Scientist: The target is an acyl carrier protein from an unclassified Streptomyces, possibly just one domain of it: MDSMRIDTDRATRRALIRDVAVAIFSAEPAAVEAATDFEKDLDVDSLLAVEFVVELESVLGVPLHVDQIPALMAGLDGAYDTVAETAGW

The starting nanobody, numbered sequentially along its chain, is: QVQLQESGGGLVQAGGSLRLSCAASGIIIRINIMAWYRQTPGKQRERIAIISPSAAALYVDSVKGRFTISRDDAKNTMYLQMNSLIPEDTAVYYCNLQVLRSGHLIYFWGRGTQVTVSS

Folding the sequences together gives this model.
């Protein structure tokens, strides 16, 4: 039960992070999925990176900090892992 | 102008079901995050469900397993299926549309629809 719920929540939360990245970075979903460095791969500047953190905090309900930006920019899995560590998922 | 119109509220006995709809006009919702909020008198509005453009959804614990948020982008409409209703679900339910423009998050709200669950 708990393992199945955790797997479902992971996929849902990852999809939410992707959709926020698509919206904030004005990027295609496939490009967001493929990126391993949002700043390099999607031309994300520091303003967009801050906006991403703010929107992620709002959508996911997890307090995030700007000093986490490098980890949050390391692709969707990097962003997920960073949020999950902060939130205790 | 952006307008959100909720419908489907009403009076229902505990254990019953309702389906709320939120029809949007003046904007195409396909790329937008949407949410349902509810509010009881004297309390702050509470976000109870959120849905992304890809239909990924999260719920607060009090409704998880009983409520389902969904969207039909072709009809420009979001839904909330509410099952196994309890008196504590009595509230005004609000549709919310989140639009990100030039780095600013803009919220649009519906007028709300009353849901009353009698024991």
């Amino acid at each position: 039960m708990d393992s199945m719920r955790i797997d479902t929540d992971r996929a849902t939360r990852r999809a939410l992070i992707r959709d926020v990245a698509v919206a904030i970075f004005s990027a295609e979903p496939a490009a967001v999925e493929a990126a391993t460095d949002f700043e390099k791969d999607l031309d994300v500047d520091s303003l967009l990176a801050v906006e991403f953190v703010v929107e992620l905090e709002s959508v996911l309900g997890v307090p995030l900090h700007v000093d986490q930006i490098p980890a949050l920019m390391a692709g969707l899995d990097g962003a997920y892992d960073t949020v999950a560590e902060t939130a205790g998922w | 102008q952006v307008q959100l119109q909720e419908s489907g509220g009403g009076l229902v006995q505990a254990g019953g079901s309702l389906r709320l709809s939120c029809a949007a006009s003046g904007i195409i919702i396909r790329i937008n995050i949407m949410a349902w909020y509810r509010q009881t008198p004297g309390k702050q509005r509470e976000r109870i469900a959120i849905i992304s453009p890809s239909a990924a959804a999260l719920y607060v614990d009090s409704v998880k397993g009983r409520f389902t948020i969904s969207r039909d982008d072709a009809k420009n409409t979001m839904y909330l299926q509410m099952n196994s209703l309890i008196p504590e679900d009595t509230a005004v339910y609000y549709c919310n549309l989140q639009v990100l423009r030039s780095g600013h998050l803009i919220y649009f709200w519906g007028r709300g629809t009353q849901v009353t669950v009698s024991s």

All structures and outcomes here are computed, not measured.

The first edit is L58R in CDR2, where the binder's leucine lies against target Thr12, Arg13 and Leu16. Does it compromise recognition?

Colleague: Yes, predicted recognition suffers, and the starting design remains the incumbent. The variant has no reliable placement on the target. Arginine probably suits neither the hydrophobic Leu16 nor the positive Arg13.

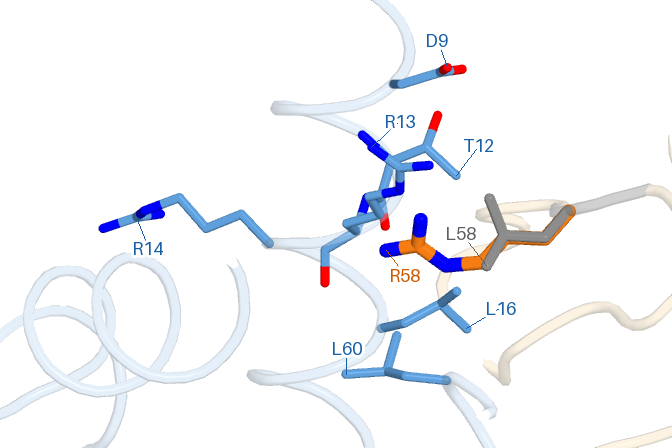
L58R overlaid on the starting pose near target Thr12, Arg13 and Leu16, with the old side chain gray, the new one orange and target residues blue. The close-ups each come from a single predicted structure, whose polar contacts are dashed; the description keeps to bonds found in a majority of the models.

Scientist: In CDR1, the binder's Ile33 touches target Val59. How would I33F change engagement?

Colleague: It greatly strengthens predicted engagement, and this variant becomes the incumbent. Phenylalanine keeps Val59 and also reaches target Asp19 and Val20, so the ring seems to fill space that isoleucine leaves open. The binder's Leu58 also trades target Thr12 and Arg13 for Leu60.

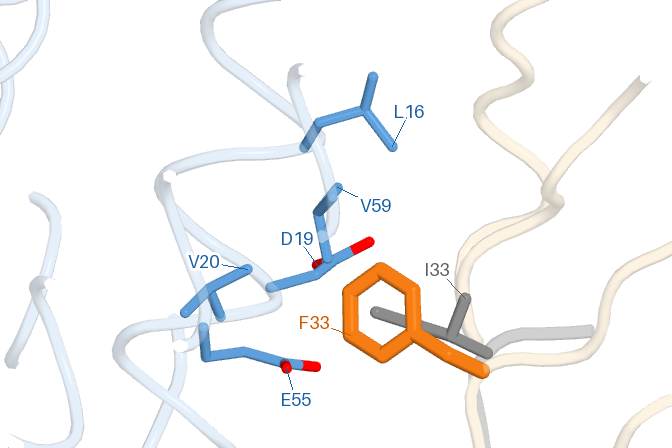
I33F with target Asp19, Val20 and Val59.

Scientist: The binder's Ser52, in CDR2, nestles against target Asp19 and hydrogen-bonds to it. Would S52I be a step backward?

Colleague: Yes, predicted binding worsens sharply, and no dependable pose emerges. Isoleucine cannot donate that hydrogen bond, and its bulk probably crowds the carboxylate.

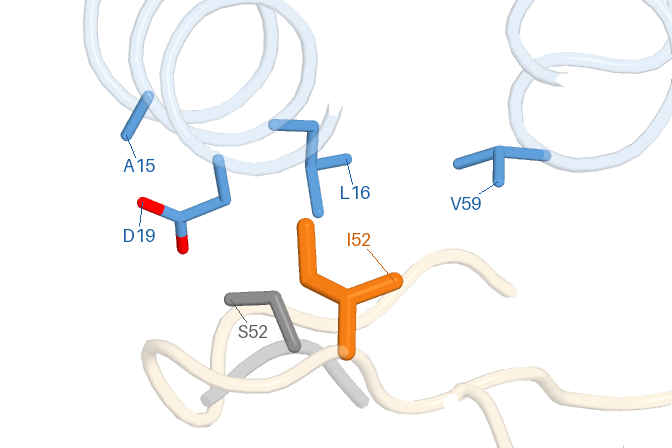
S52I with target Ala15, Leu16 and Asp19.

Scientist: Further along CDR2, the binder's Ala56 rests on target Leu16. Does A56G compromise recognition?

Colleague: Yes, severely, in the prediction. Glycine only grazes target Thr12 and Leu16. Losing the methyl group likely removes a snug hydrophobic contact and may also loosen the loop.

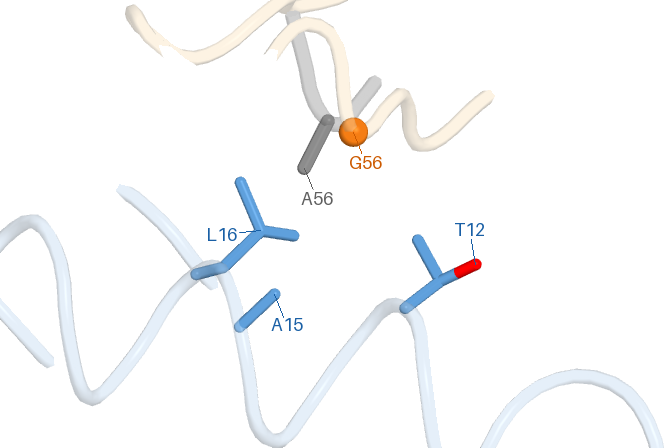
A56G with target Thr12, Ala15 and Leu16.

Scientist: The binder's Ser102, in CDR3, makes no lasting contact with the target. How would S102P change engagement?

Colleague: Engagement is predicted to strengthen, giving a new incumbent. Proline settles against target Ile24 and Leu48, while the binder's Leu100 shifts from Ile24 to target Glu55. The nonpolar ring plausibly suits that hydrophobic patch and may stiffen the loop.

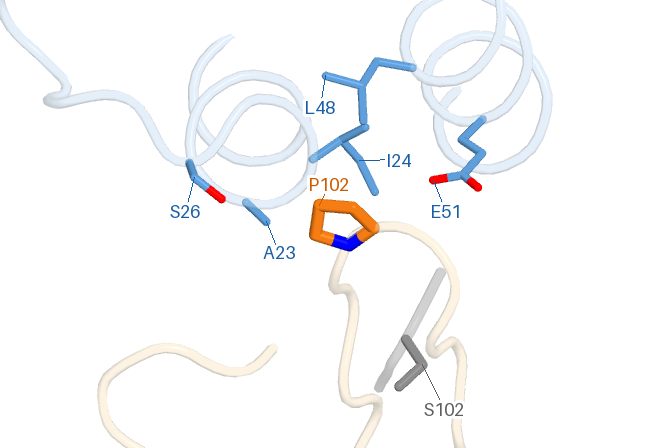
S102P, with the old binder overlaid on the new pose, near target Ile24 and Leu48.

Scientist: F33I restores isoleucine where the binder's ring touches target Asp19, Val20 and Val59. With Pro102 present, would that be a step backward?

Colleague: Yes, a large one in predicted binding, so Phe33 stays. Isoleucine only brushes Val20 and Val59. The binder's Leu58 slips from target Leu60 back toward Thr12 and Arg13, and its Leu105 loses target Glu55. The ring appears to help seat the whole interface.

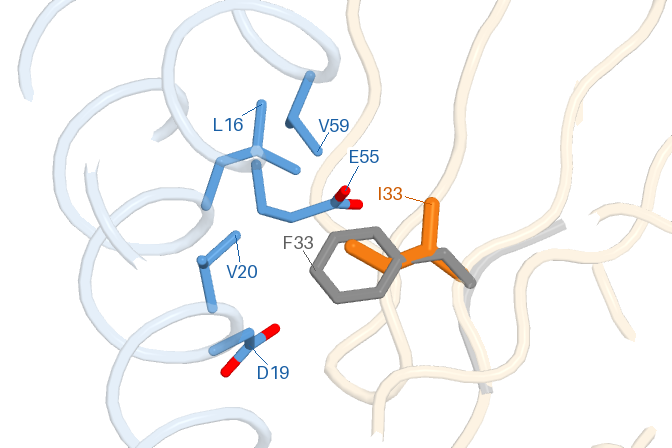
F33I with target Asp19, Val20 and Val59.

Scientist: In the incumbent's CDR3, Leu105 leans on target Glu55. Does L105R compromise recognition?

Colleague: No, predicted recognition improves, and this is the new incumbent. Arginine still lies along Glu55 and adds a salt bridge to it, the likely source of the gain. The binder's Pro102 meanwhile exchanges target Leu48 for Ser26.

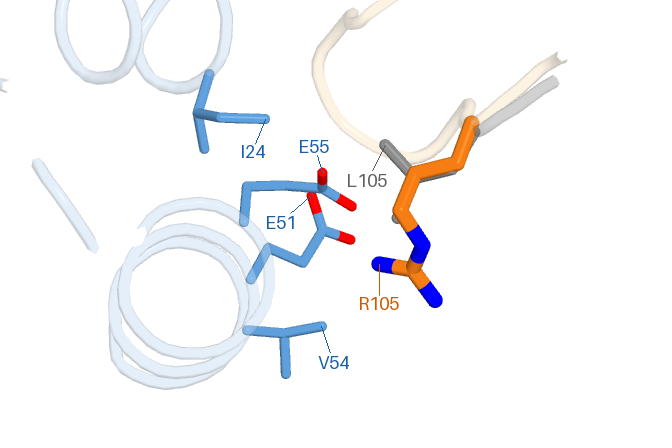
L105R with target Glu51, Val54 and Glu55.

Scientist: I28S/I106E changes the binder's Ile28 in CDR1 and Ile106 in CDR3, neither in regular contact with the target. How would it change engagement?

Colleague: It strengthens modelled engagement, so both edits join the incumbent. Neither new residue makes a persistent contact either. The contacts don't explain the gain, and neither edit can be credited alone.

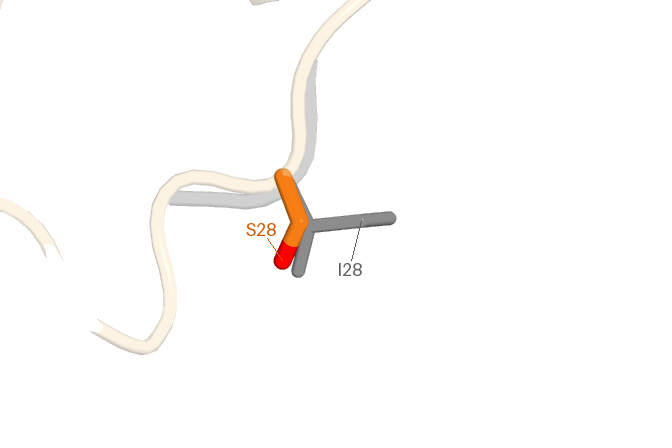
I28S from the I28S/I106E variant, with no target residue close enough to draw.

Scientist: Would A56D, replacing the binder's methyl group against target Leu16, be a step backward?

Colleague: Yes, predicted binding falls steeply. Aspartate touches target Thr12 and gives up Leu16. Together with the glycine variant, this suggests the site needs a small nonpolar side chain.

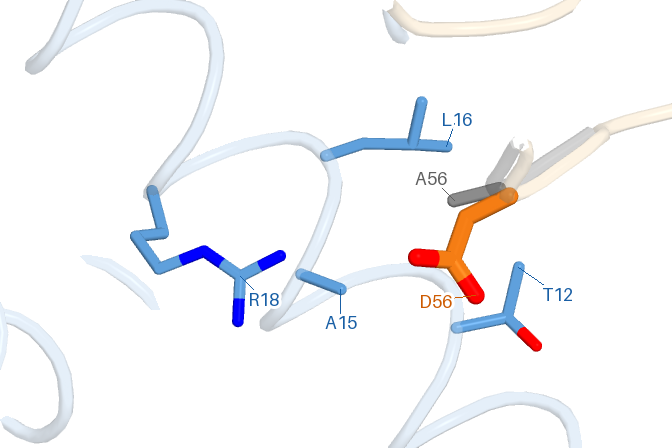
A56D with target Thr12, Ala15 and Leu16.

Scientist: The binder's Leu58 now sits against target Leu16 and Leu60. Does L58Y compromise recognition?

Colleague: Yes, predicted recognition declines. Yet tyrosine keeps both contacts and hydrogen-bonds to the Leu60 backbone, while the binder's Ala56 gains target Thr12 and Ala15 and its Arg47 comes against target Val59. These contacts don't explain the loss. Perhaps leucine's compact, nonpolar shape fits better than either tyrosine or arginine.

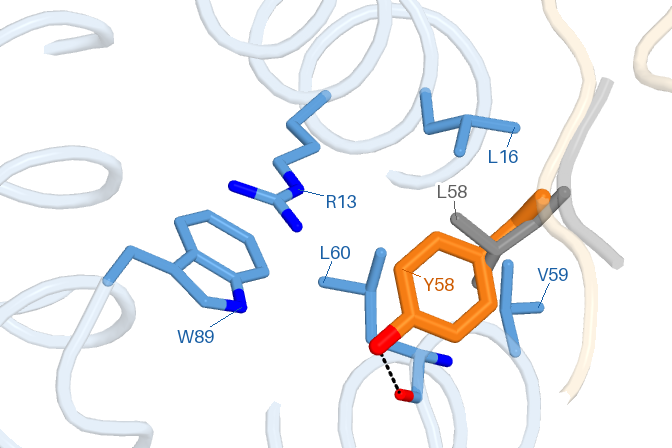
L58Y with target Leu16, Val59 and Leu60.

Scientist: In CDR3, the binder's Leu100 touches target Glu55. How would L100F change engagement?

Colleague: Predicted engagement weakens. Phenylalanine keeps Glu55 and adds target Ala23 and Ile24, but the binder's Pro102 loses Ile24. The ring may be displacing a useful neighbor.

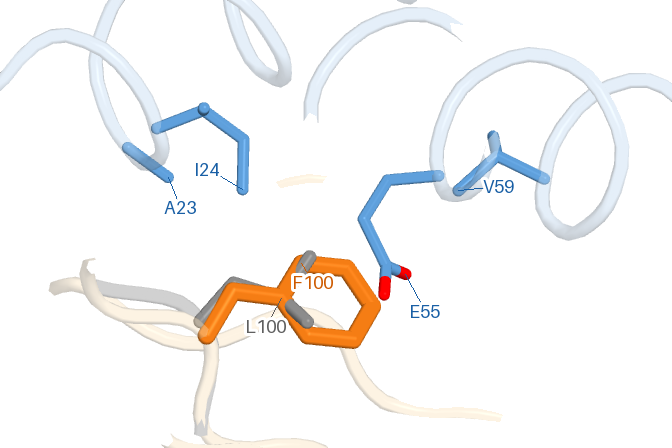
L100F with target Ala23, Ile24 and Glu55.

Scientist: The binder's Ser54, in CDR2, hydrogen-bonds to target Arg18 and Asp19, and its backbone also bonds to Asp19. Would S54T be a step backward?

Colleague: No, in predicted binding it is more like standing still, so the incumbent keeps serine. Threonine loses the backbone bond but rests against Asp19 and still hydrogen-bonds to both residues. Keeping a hydroxyl close to the backbone seems sufficient.

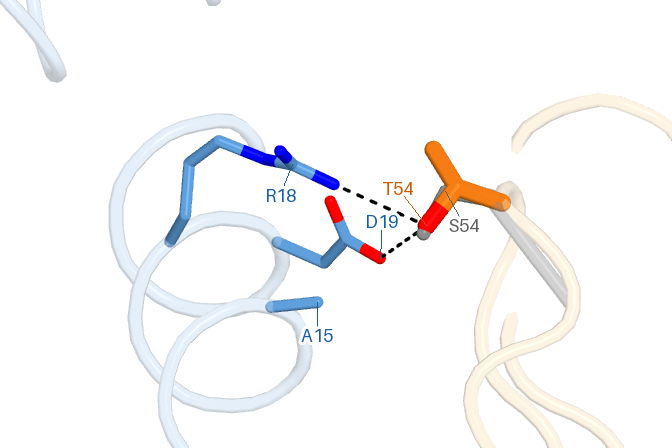
S54T with target Arg18 and Asp19.

Scientist: L100F/R105N alters two binder residues touching target Glu55, including the arginine that forms the salt bridge. Does it compromise recognition?

Colleague: Yes, recognition is predicted to drop. Asn105 offers Glu55 a neutral hydrogen bond instead, Phe100 again reaches target Ala23 and Ile24, and the binder's Pro102 loses target Ile24 and Ser26. Losing the charge pair may hurt, but L100F is unfavorable by itself, so asparagine's share is unclear.

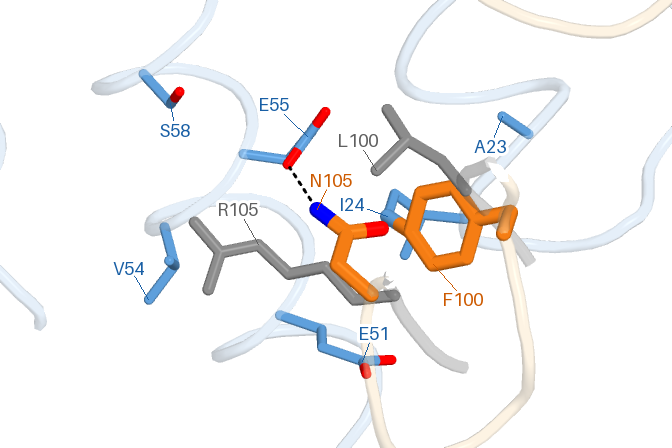
L100F/R105N with target Ala23, Ile24 and Glu55.

Scientist: How would S54Y change engagement, at the binder serine that bonds to target Arg18 and Asp19?

Colleague: It weakens computed engagement. Tyrosine lies against target Asp19 and Pro29 without those hydrogen bonds, and the binder's Pro53 loses Asp19. Unlike threonine, tyrosine probably holds its hydroxyl too far out to serve the charged pair.

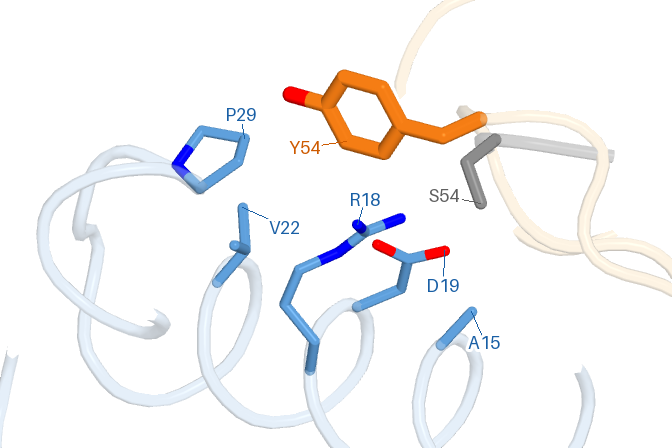
S54Y with target Arg18, Asp19 and Pro29.

Scientist: Would L100E, replacing the binder's leucine beside target Glu55, be a step backward?

Colleague: Yes, binding is expected to worsen. The new carboxylate sits near target Glu51 and Glu55, which likely repel it. The binder's Pro102 also loses target Ser26 and, as with phenylalanine here, Ile24.

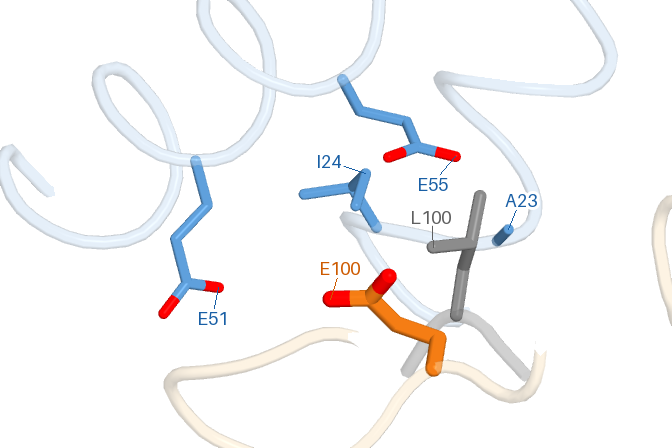
L100E with target Ile24, Glu51 and Glu55.

Scientist: A57T/L58Y changes the binder's Ala57, which skims target Thr12, and Leu58, which contacts target Leu16 and Leu60. Does it compromise recognition?

Colleague: Yes, predicted recognition is poorer. Thr57 only skims Thr12 and Leu16, while Tyr58 keeps both leucine contacts and again bonds to the Leu60 backbone. The binder's Lys64 also nears the like-charged target Arg13. L58Y is unfavorable alone, so threonine offers no evident rescue, though its own effect is uncertain.

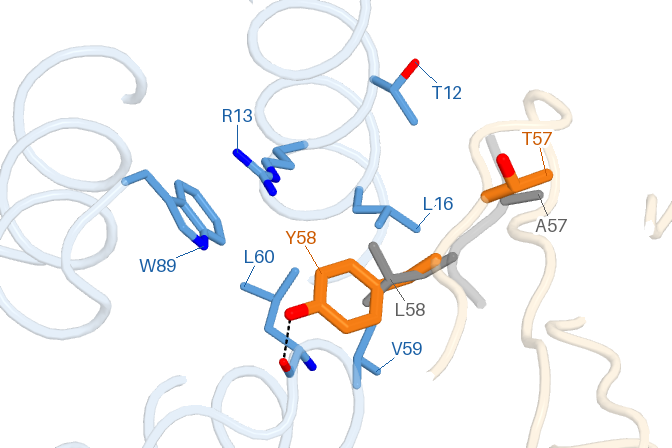
A57T/L58Y with target Thr12, Leu16 and Leu60.

Scientist: The binder's Ile50, in CDR2, presses against target Val59. How would I50V change engagement?

Colleague: It weakens engagement in the prediction. Valine, one carbon smaller, hardly reaches Val59, probably leaving a gap. The binder's Arg47 comes against Val59 and its Ala56 gains target Ala15, apparently without compensating, and its Lys64 again approaches target Arg13.

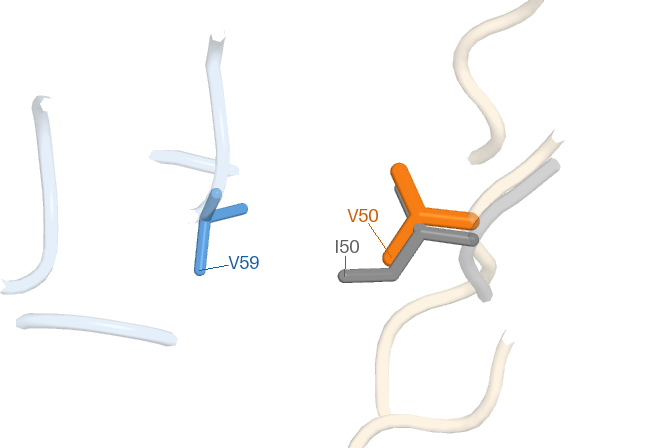
I50V with target Val59.

Scientist: The binder's His104, in CDR3, has no consistent contact with the target. Would H104F be a step backward?

Colleague: No, predicted binding stays about level, and the incumbent keeps histidine. Phenylalanine finds no regular partner either, which probably explains the indifference.

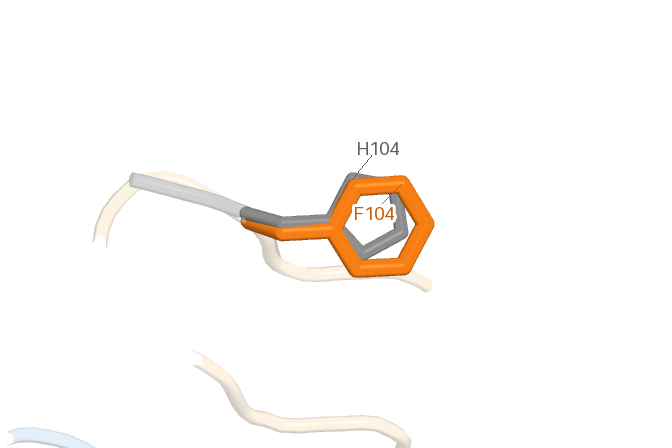
H104F, with no target residue close enough to draw.

Scientist: Which design comes out best overall?

Colleague: The one carrying I28S/I33F/S102P/L105R/I106E. It is predicted to bind far better than the start, with a confidently modelled interface: QVQLQESGGGLVQAGGSLRLSCAASGISIRINFMAWYRQTPGKQRERIAIISPSAAALYVDSVKGRFTISRDDAKNTMYLQMNSLIPEDTAVYYCNLQVLRPGHREYFWGRGTQVTVSS

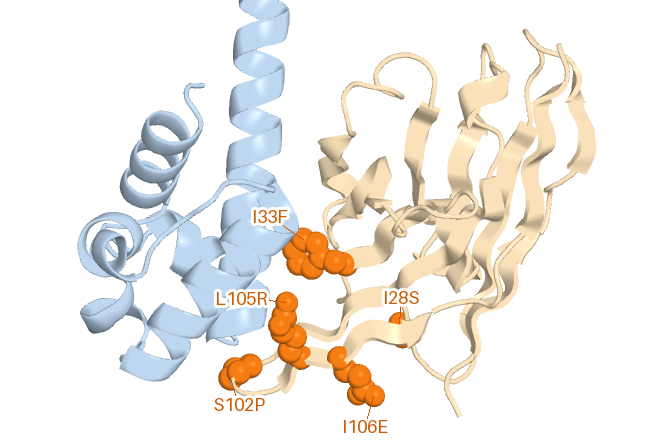
The whole final complex, with the target pale blue, the binder pale orange and side chains that differ from the start as orange spheres.

Scientist: What does this target want from a binder?

Colleague: The predictions favor closely fitted nonpolar side chains on its helices. The binder's Phe33 covers target Asp19, Val20 and Val59, and Ile50 supports it at Val59. Binder Ala56 meets target Leu16, and Leu58 spans target Leu16 and Leu60.

Target Asp19 favors small hydroxyl-bearing partners: serine at binder position 52, and serine or threonine at 54, which also serves target Arg18.

In CDR3, the predictions favor Pro102 against target Ile24, with Leu100 beside target Glu55 and Arg105 pairing with its charge. The final model also has hydrogen bonds from binder Arg47 to the target backbone at Ser58 and Val59, from the backbone of binder Gly103 to target Glu51, and from binder Tyr107 to target Ser58, though no variant tests these. Binder Ser28 and Glu106 are favored as a pair, for no visible reason.

The predictions argue against shrinking binder positions 33, 50 or 56, adding bulk at 52, 54, 58 or 100, placing a charge near target Leu16, or bringing an acid toward target Glu51 and Glu55. Extra contacts alone are a poor guide, since both Tyr58 and Phe100 add some to the binder yet lower its predicted binding.